Biochemist: The target is the VapC family toxin of a type II toxin-antitoxin system from Corynebacterium, and the binder is a minibinder. The two sequences are:

Target: MIIADTNVISEVMKPTPDKQVLQWWHRTTAETVAITAMTLSELHAGIMLLPDGHRRDSLAKALHTSLQNQVVIPFDAQAAFQFGVVVSRRRQLGKPISTVDAQIAATCRAYSATCATGNIKDFSDTGVTLLNPREE
Starting binder: SPKLSKKELKKKKKQEKKMKEVHKLMKRVLESDDEDLEDELFEEMLDIHKEGNINILPLVVTMVPVFIRKYEERAARRAAANGGAGGAKKN

Predicted starting complex, target first:
Amino acid sequence: MIIADTNVISEVMKPTPDKQVLQWWHRTTAETVAITAMTLSELHAGIMLLPDGHRRDSLAKALHTSLQNQVVIPFDAQAAFQFGVVVSRRRQLGKPISTVDAQIAATCRAYSATCATGNIKDFSDTGVTLLNPREE
Amino acid sequence: SPKLSKKELKKKKKQEKKMKEVHKLMKRVLESDDEDLEDELFEEMLDIHKEGNINILPLVVTMVPVFIRKYEERAARRAAANGGAGGAKKN
């Protein structure tokens, strides 16, 4: 199972997307690439920054539509027990990790998932197998 | 990645063509401040998902920050148009 962060997902739609990322995305399916509930919460929070109106409703509808075939991994108790491991490991190495990145890494550990990210350093030494689609 | 059958290759090529069309529309939306183009993009996103069951999450991920920025720019222009009264935070 692969869990992708938003930086990898957004690359697909850039005006000049990285060719290797685009090819990697086309070889994968929505059923084989998951996102975390933390990623979903960030997307939804971003939409809610828009004022009430047609545009916010359109984005919210598009988000809900995209989830019909999208695996979203919850942040459950199993992931919560991995969170402490991730945070303590990075702190002991003098490389503090953001709360959101630690929650993503903890979820990957709990589900034995590979983290697809363009920001390998943000997830280093978390005990998570990392994949950078730019460098496949 | 396993090798694709002939049927699977045809389906993948059709999906790639549809995604290219959406990508071109996205570029037009990014390059303009045209709310009718924005509406067209959202309708096309929903149609592509419905017709081909194409994953539109990348479009959503990309469009959230774009529309936040567009909203902020429109709000700044409205404040400037009204702006003689309060003017202190321009630039």

Structural biologist: Nothing here has been tested at the bench; the structures, and every effect on binding, are a model's predictions.

Biochemist: Take Lys27 to Gln with Ile56 to Val. How do these mutations affect the thermodynamic favourability of binding?

Structural biologist: It is predicted to go down, so the starting sequence remains the parent sequence. Binder Lys27, on helix 1, lies against target Pro15, and Gln27 hardly reaches it. Ile56, at the start of helix 3, packs against target Thr65 and Ser66, while Val56 keeps only Ser66. Val is smaller than Ile, which probably explains the lost Thr65 contact, but the design doesn't show which mutation costs more.

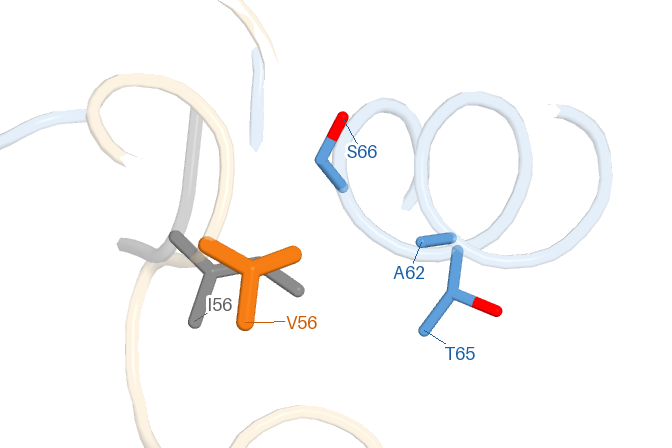
Ile56 to Val in the binder, with the old side chain in gray, the new one in orange and target residues Ala62, Thr65 and Ser66 in blue. Throughout, dashed lines are the polar contacts of just the one model drawn; the text follows the consensus of the predictions, so the two can differ.

Biochemist: What is the binding consequence of Leu30 to Tyr with Phe67 to Leu?

Structural biologist: Reduced binding, according to the model, and the parent sequence stays. Binder residue 30, near the end of helix 1, rests on target Pro15 as either Leu or Tyr. The contacts change more at residue 67 on helix 3, where Phe covers target Arg55 and Leu59 and Leu only grazes them. A likely reason is that Leu lacks the broad aromatic ring, though Tyr30 could also contribute.

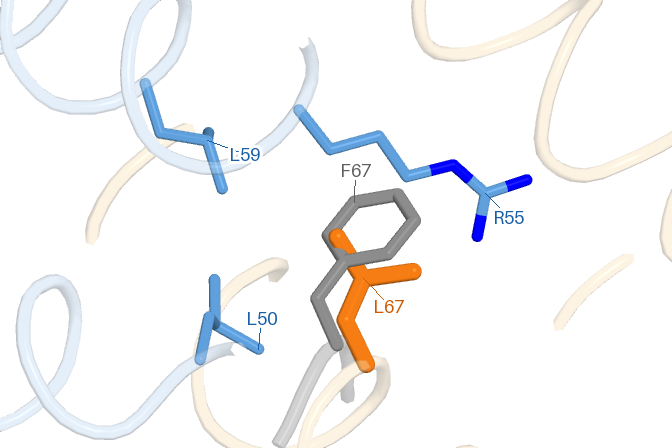
Phe67 to Leu in the binder, beside target residues Leu50, Arg55 and Leu59.

Biochemist: Is binding diminished with Ser1 to Tyr and Glu35 to Asp?

Structural biologist: Yes, it is predicted to be diminished, and neither mutation is kept. Residue 1, in the loose N-terminal stretch, has no lasting contact with the target as Ser or as Tyr. Glu35, on helix 2, is only marginally in touch with target Arg55, and so is the shorter Asp, which carries the same charge. The contacts don't account for the drop.

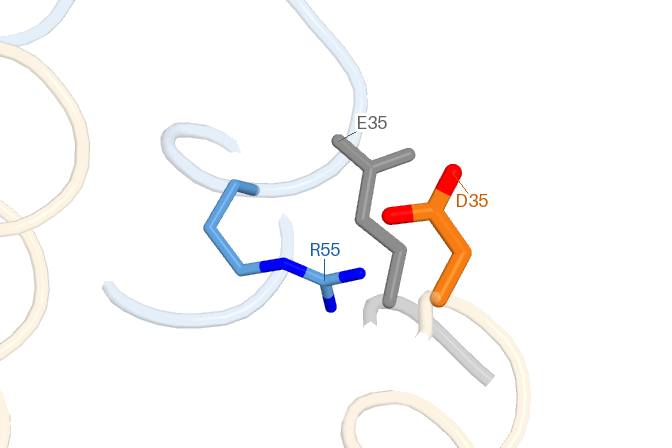
Glu35 to Asp in the binder, beside target residue Arg55.

Biochemist: Does the design with Phe42 to Gln and Asn53 to Gln bind more tightly than the parent sequence?

Structural biologist: No; binding is predicted to be weaker, so the parent sequence is unchanged. Phe42, in the middle of helix 2, packs on target Arg55, Ser58 and Leu59. Gln42 still touches all three and adds hydrogen bonds to Ser58 and to the backbone of Arg55. In the loop after helix 2, Asn53 hydrogen-bonds to target Asn69, and Gln53 loses that contact. One inference is that a polar chain at 42 makes poorer use of a partly greasy surface than Phe does, even with extra hydrogen bonds, but the loss at 53 is mixed in.

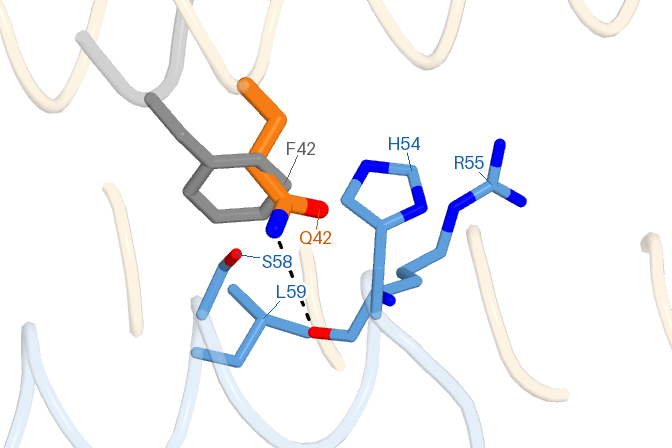
Phe42 to Gln in the binder, beside target residues His54, Arg55, Ser58 and Leu59.

Biochemist: How is the favourability of binding affected by Glu16 to Asp with Ile56 to Phe?

Structural biologist: It is predicted to be essentially unaffected, and the parent sequence is retained. Residue 16, on helix 1, doesn't contact the target in either form. Phe56 keeps target Ser66, leaves Thr65 and gains Ala62 and Leu63. Elsewhere, binder Lys27 loses Pro15 and binder Leu57 loses Ile35. The larger aromatic side chain appears to be tolerated, with its new greasy contacts perhaps offset by those losses.

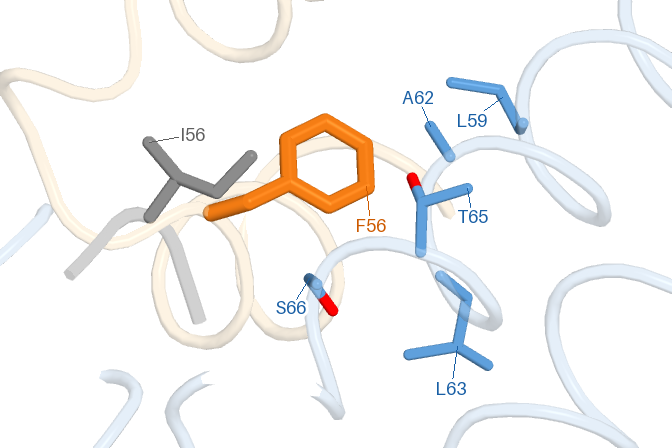
Ile56 to Phe in the binder, beside target residues Leu59, Ala62, Leu63, Thr65 and Ser66.

Biochemist: Summarise the consequence of Leu30 to Ala with Glu38 to Met.

Structural biologist: Reduced binding is predicted, and both mutations are dropped. Ala30 no longer reaches target Pro15. On helix 2, Glu38 forms a salt bridge with target Arg55; Met38 still packs on that arginine but has no charge to pair with it. The neighbouring binder residue Asp39 loses its own salt bridge to Arg55 as well. Lost charge pairing is a reasonable explanation, but the shortened residue 30 may share the blame.

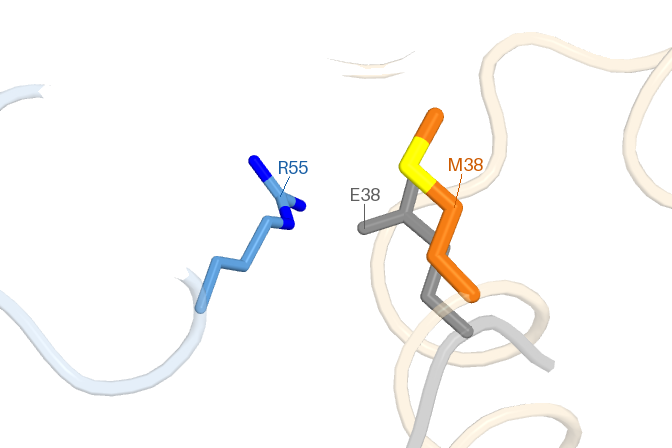
Glu38 to Met in the binder, beside target residue Arg55.

Biochemist: Is binding diminished by Ser1 to Met alone?

Structural biologist: Yes, the model has it diminished, so Ser1 stays. Neither Ser nor Met at this position holds any contact with the target, and no other contact shifts noticeably. The modelled interface offers no explanation.

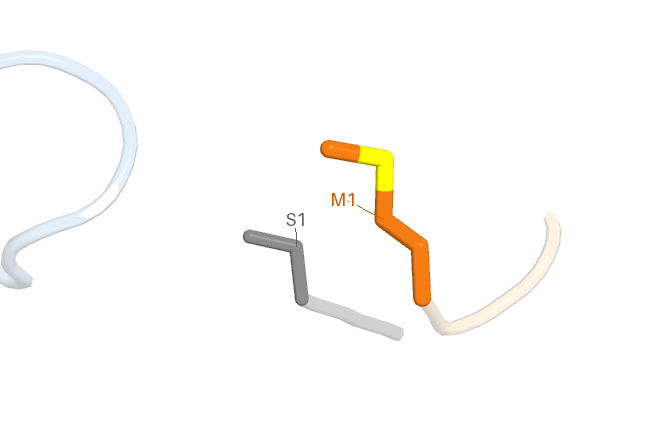
Ser1 to Met in the binder, with the old binder laid onto the new pose and no target residue close enough to be drawn.

Biochemist: Does the design with Met19 to Leu and Pro58 to Tyr bind more tightly than the parent sequence?

Structural biologist: No, weaker binding is predicted, and the parent sequence stands. Met19, on helix 1, packs on target Met13, whereas Leu19 loses it and merely brushes His26. Pro58, on helix 3, nestles among target Ile9, Val12, Met13 and Trp25; Tyr58 keeps only Val12 and Trp25. Tyr is much larger than Pro and may not fit the same space. Both mutations give up Met13, so their effects can't be separated.

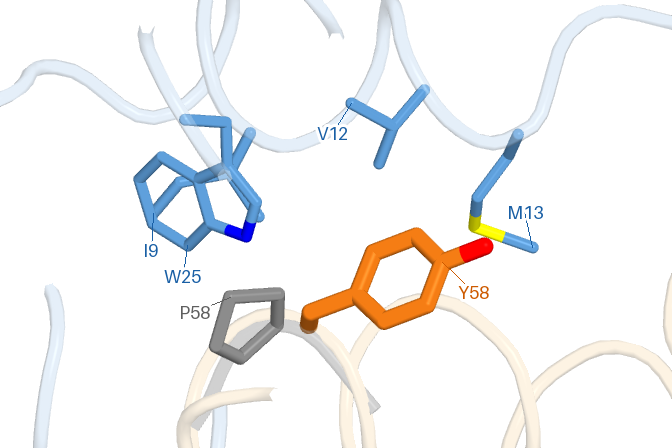
Pro58 to Tyr in the binder, beside target residues Ile9, Val12, Met13 and Trp25.

Biochemist: How does Ser1 to Asp affect the favourability of binding?

Structural biologist: It is predicted to be about the same, and Ser1 is kept. Asp1, like Ser1, has no steady contact with the target. A hydrogen bond appears between binder Asn55 and target Gln70, with no visible benefit overall. A negative charge seems to be tolerated at this distance from the target.

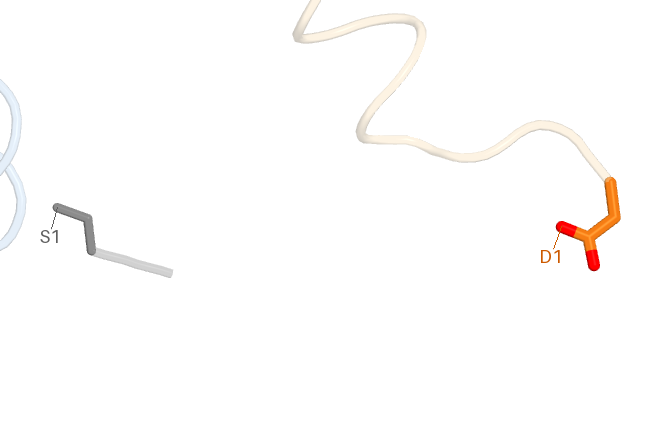
Ser1 to Asp in the binder, with the old binder laid onto the new pose and no target residue close enough to be drawn.

Biochemist: What is the consequence of Ile68 to Met?

Structural biologist: Reduced binding, by prediction, and Ile68 remains. Ile68, on helix 3, packs on target Gly46. Met68 leaves that glycine and lies on Leu49 and Leu50 instead. Its longer, more flexible chain may be a poorer match for the surface at Gly46. Binder Leu46 and Ile56 also lose their contacts with target Lys61 and Thr65.

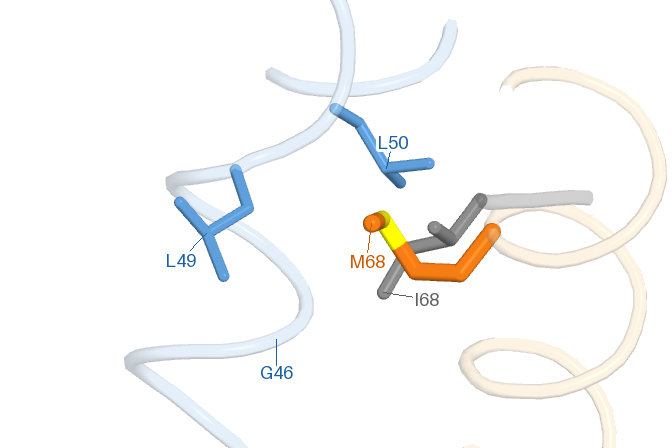
Ile68 to Met in the binder, beside target residues Gly46, Leu49 and Leu50.

Biochemist: Is binding diminished by Thr62 to Leu?

Structural biologist: No; it is predicted to be enhanced, and Leu62 enters the parent sequence. Thr62, on helix 3, packs on target Met13 and hydrogen-bonds to the backbone of Ser10. Leu62 gives up that hydrogen bond but packs on Ser10, Met13 and Lys14. The likely reason is that a larger, greasy side chain suits the surface around Met13 better than a small polar one.

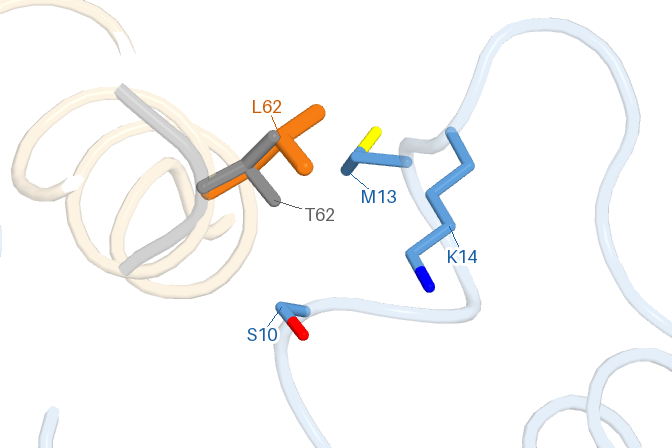
Thr62 to Leu in the binder, beside target residues Ser10, Met13 and Lys14.

Biochemist: With Leu62 in place, does adding Leu30 to Met and Ile68 to Val give tighter binding than the parent sequence?

Structural biologist: Yes, tighter binding is predicted, and both mutations are carried forward. Met30 keeps the contact with target Pro15. Val68 stays on Gly46 and also packs on Leu49 and Leu50. Binder His23 gains hydrogen bonds to the backbone of target Val12 and Lys14, while Asp39 loses its hydrogen bond to His54. Val68 may help because it is compact enough to stay against Gly46, but the gain belongs to the pair.

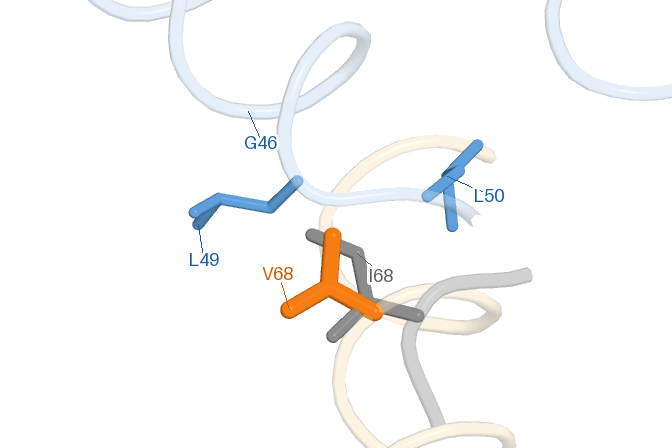
Ile68 to Val in the binder, beside target residues Gly46, Leu49 and Leu50.

Biochemist: How is favourability affected by His23 to Gln, Met26 to Trp and Phe42 to Asp together?

Structural biologist: It is predicted to go down, and none of the three is kept. Gln23 retains target Met13 and the hydrogen bond to the Val12 backbone, but loses the one to Lys14. Trp26 makes only a glancing contact with Met13, much as Met26 does. Asp42 gains a salt bridge with Arg55 but no longer packs on Leu59. Asp cannot replace the greasy surface of Phe, a plausible cost, though three mutations are involved.

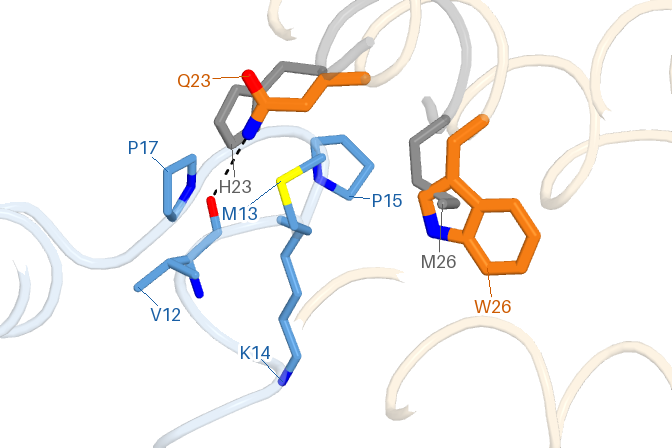
His23 to Gln and Met26 to Trp in the binder, beside target residues Val12, Met13, Lys14, Pro15 and Pro17.

Biochemist: Summarise the effect of Glu38 to Ala with Leu57 to Ile.

Structural biologist: Reduced binding is predicted, and the parent sequence is unchanged. Ala38 cannot form the salt bridge to target Arg55, although binder Glu35 picks one up. On helix 3, Leu57 packs on target Ile35, Ser66 and Gln70, and Ile57 loses Ile35. The missing charge at 38 is a likely factor, but the altered shape at 57 may matter too.

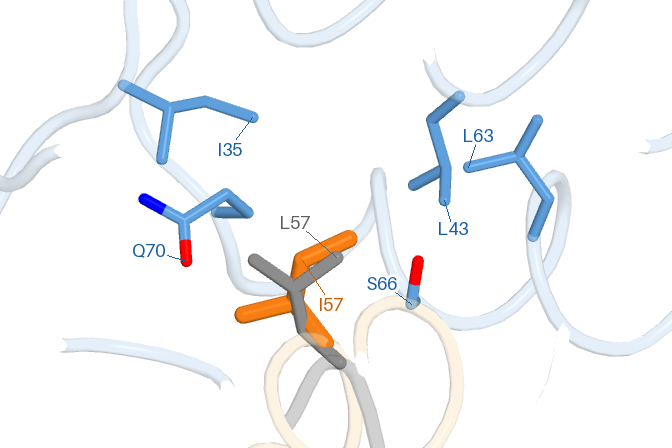
Leu57 to Ile in the binder, beside target residues Ile35, Leu43, Leu63, Ser66 and Gln70.

Biochemist: Is binding diminished by Leu57 to Ser, Val60 to Ala and Phe67 to Met, all on helix 3?

Structural biologist: Yes, and by a large margin in the prediction, so all three are rejected. In the parent sequence, Leu57 packs on target Ile35, Ser66 and Gln70, Val60 packs on Ala62 and Leu63, and Phe67 lies at the edge of Leu50 and Arg55. With the mutations, the model cannot place the binder reliably, so there are no new contacts to interpret. Trimming greasy bulk from the helix is the probable cause, with the shares unknown.

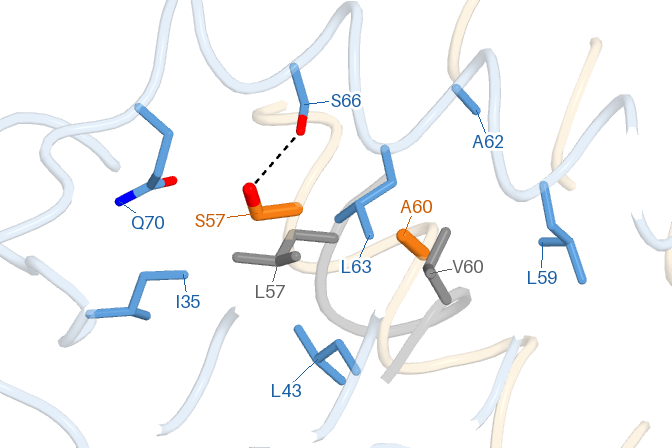
Leu57 to Ser and Val60 to Ala in the binder, beside target residues Ile35, Leu43, Leu59, Ala62, Leu63, Ser66 and Gln70.

Biochemist: Does the design with His49 to Leu, Pro65 to Glu and Ala80 to Leu bind more tightly than the parent sequence?

Structural biologist: Yes, it is predicted to bind more tightly, and all three are adopted. His49, on helix 2, packs on target Lys61 and Thr65 and hydrogen-bonds to Thr65. Leu49 gives those up and packs on Met13. Glu65, on helix 3, comes only marginally near Thr6 and Ser10, and residue 80 doesn't touch the target in either form. Greasy contact with Met13 may outweigh the lost polar one, but the three mutations aren't separated.

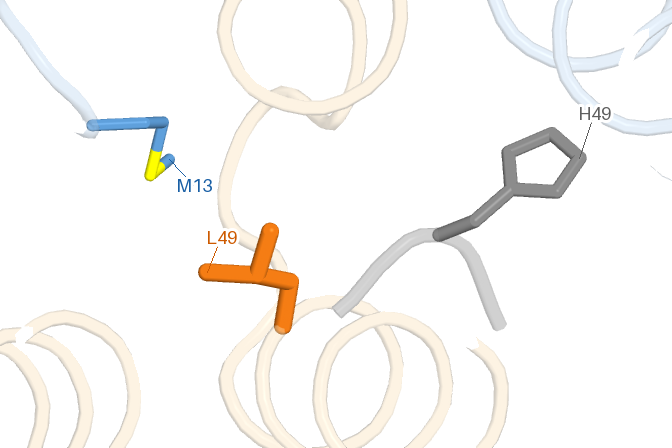
His49 to Leu in the binder, with the old binder laid onto the new pose, beside target residue Met13.

Biochemist: Which design is best overall?

Structural biologist: This last one, predicted to bind far better than the starting sequence. It combines Leu30 to Met, His49 to Leu, Thr62 to Leu, Pro65 to Glu, Ile68 to Val and Ala80 to Leu.

Final binder: SPKLSKKELKKKKKQEKKMKEVHKLMKRVMESDDEDLEDELFEEMLDILKEGNINILPLVVLMVEVFVRKYEERAARRALANGGAGGAKKN

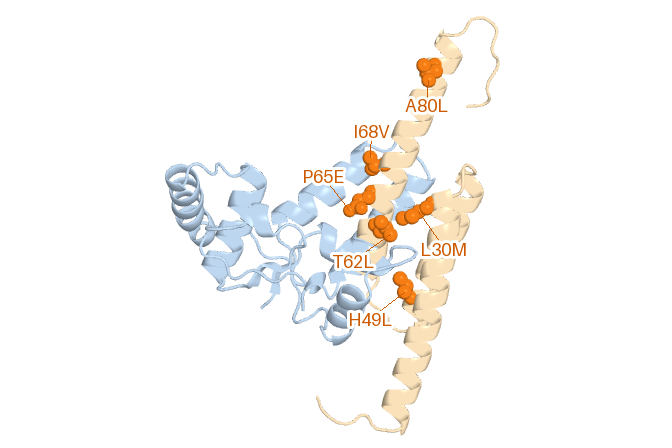
The whole final complex, with the target in pale blue, the binder in pale orange and the side chains that differ from the start as orange spheres.

Biochemist: What does this target want from a binder?

Structural biologist: The predictions favor a greasy helix 3 flanked by helices 1 and 2. Leu57, Pro58, Val60, Val61, Leu62, Val64, Phe67, Val68 and Tyr71 form its main contact surface. Leu62 has the clearest support, since it was changed alone. At 68, compact Val is in a better design, while Met alone is worse. Position 56 accepts Phe about as well as Ile. Avoid stripping bulk from 57, 60 and 67 together.

On helix 1, Met19 and His23 meet target Met13, and Met30 covers Pro15. Ala at 30 loses that contact; Tyr keeps it, yet appears in a weaker design.

On helix 2, keep an acidic residue at 38 for target Arg55: both uncharged replacements appear in weaker designs, each alongside another mutation. Asp39 also pairs with Arg55. Phe42 looks preferable to Gln or Asp, with the same caution, and Leu49 adds contact with Met13. Binder Arg74 sits near Arg55 with like charge, an untested spot worth examining. Contacts give no guide at residue 1, where Asp is neutral and Met is worse, so Ser is the safe choice.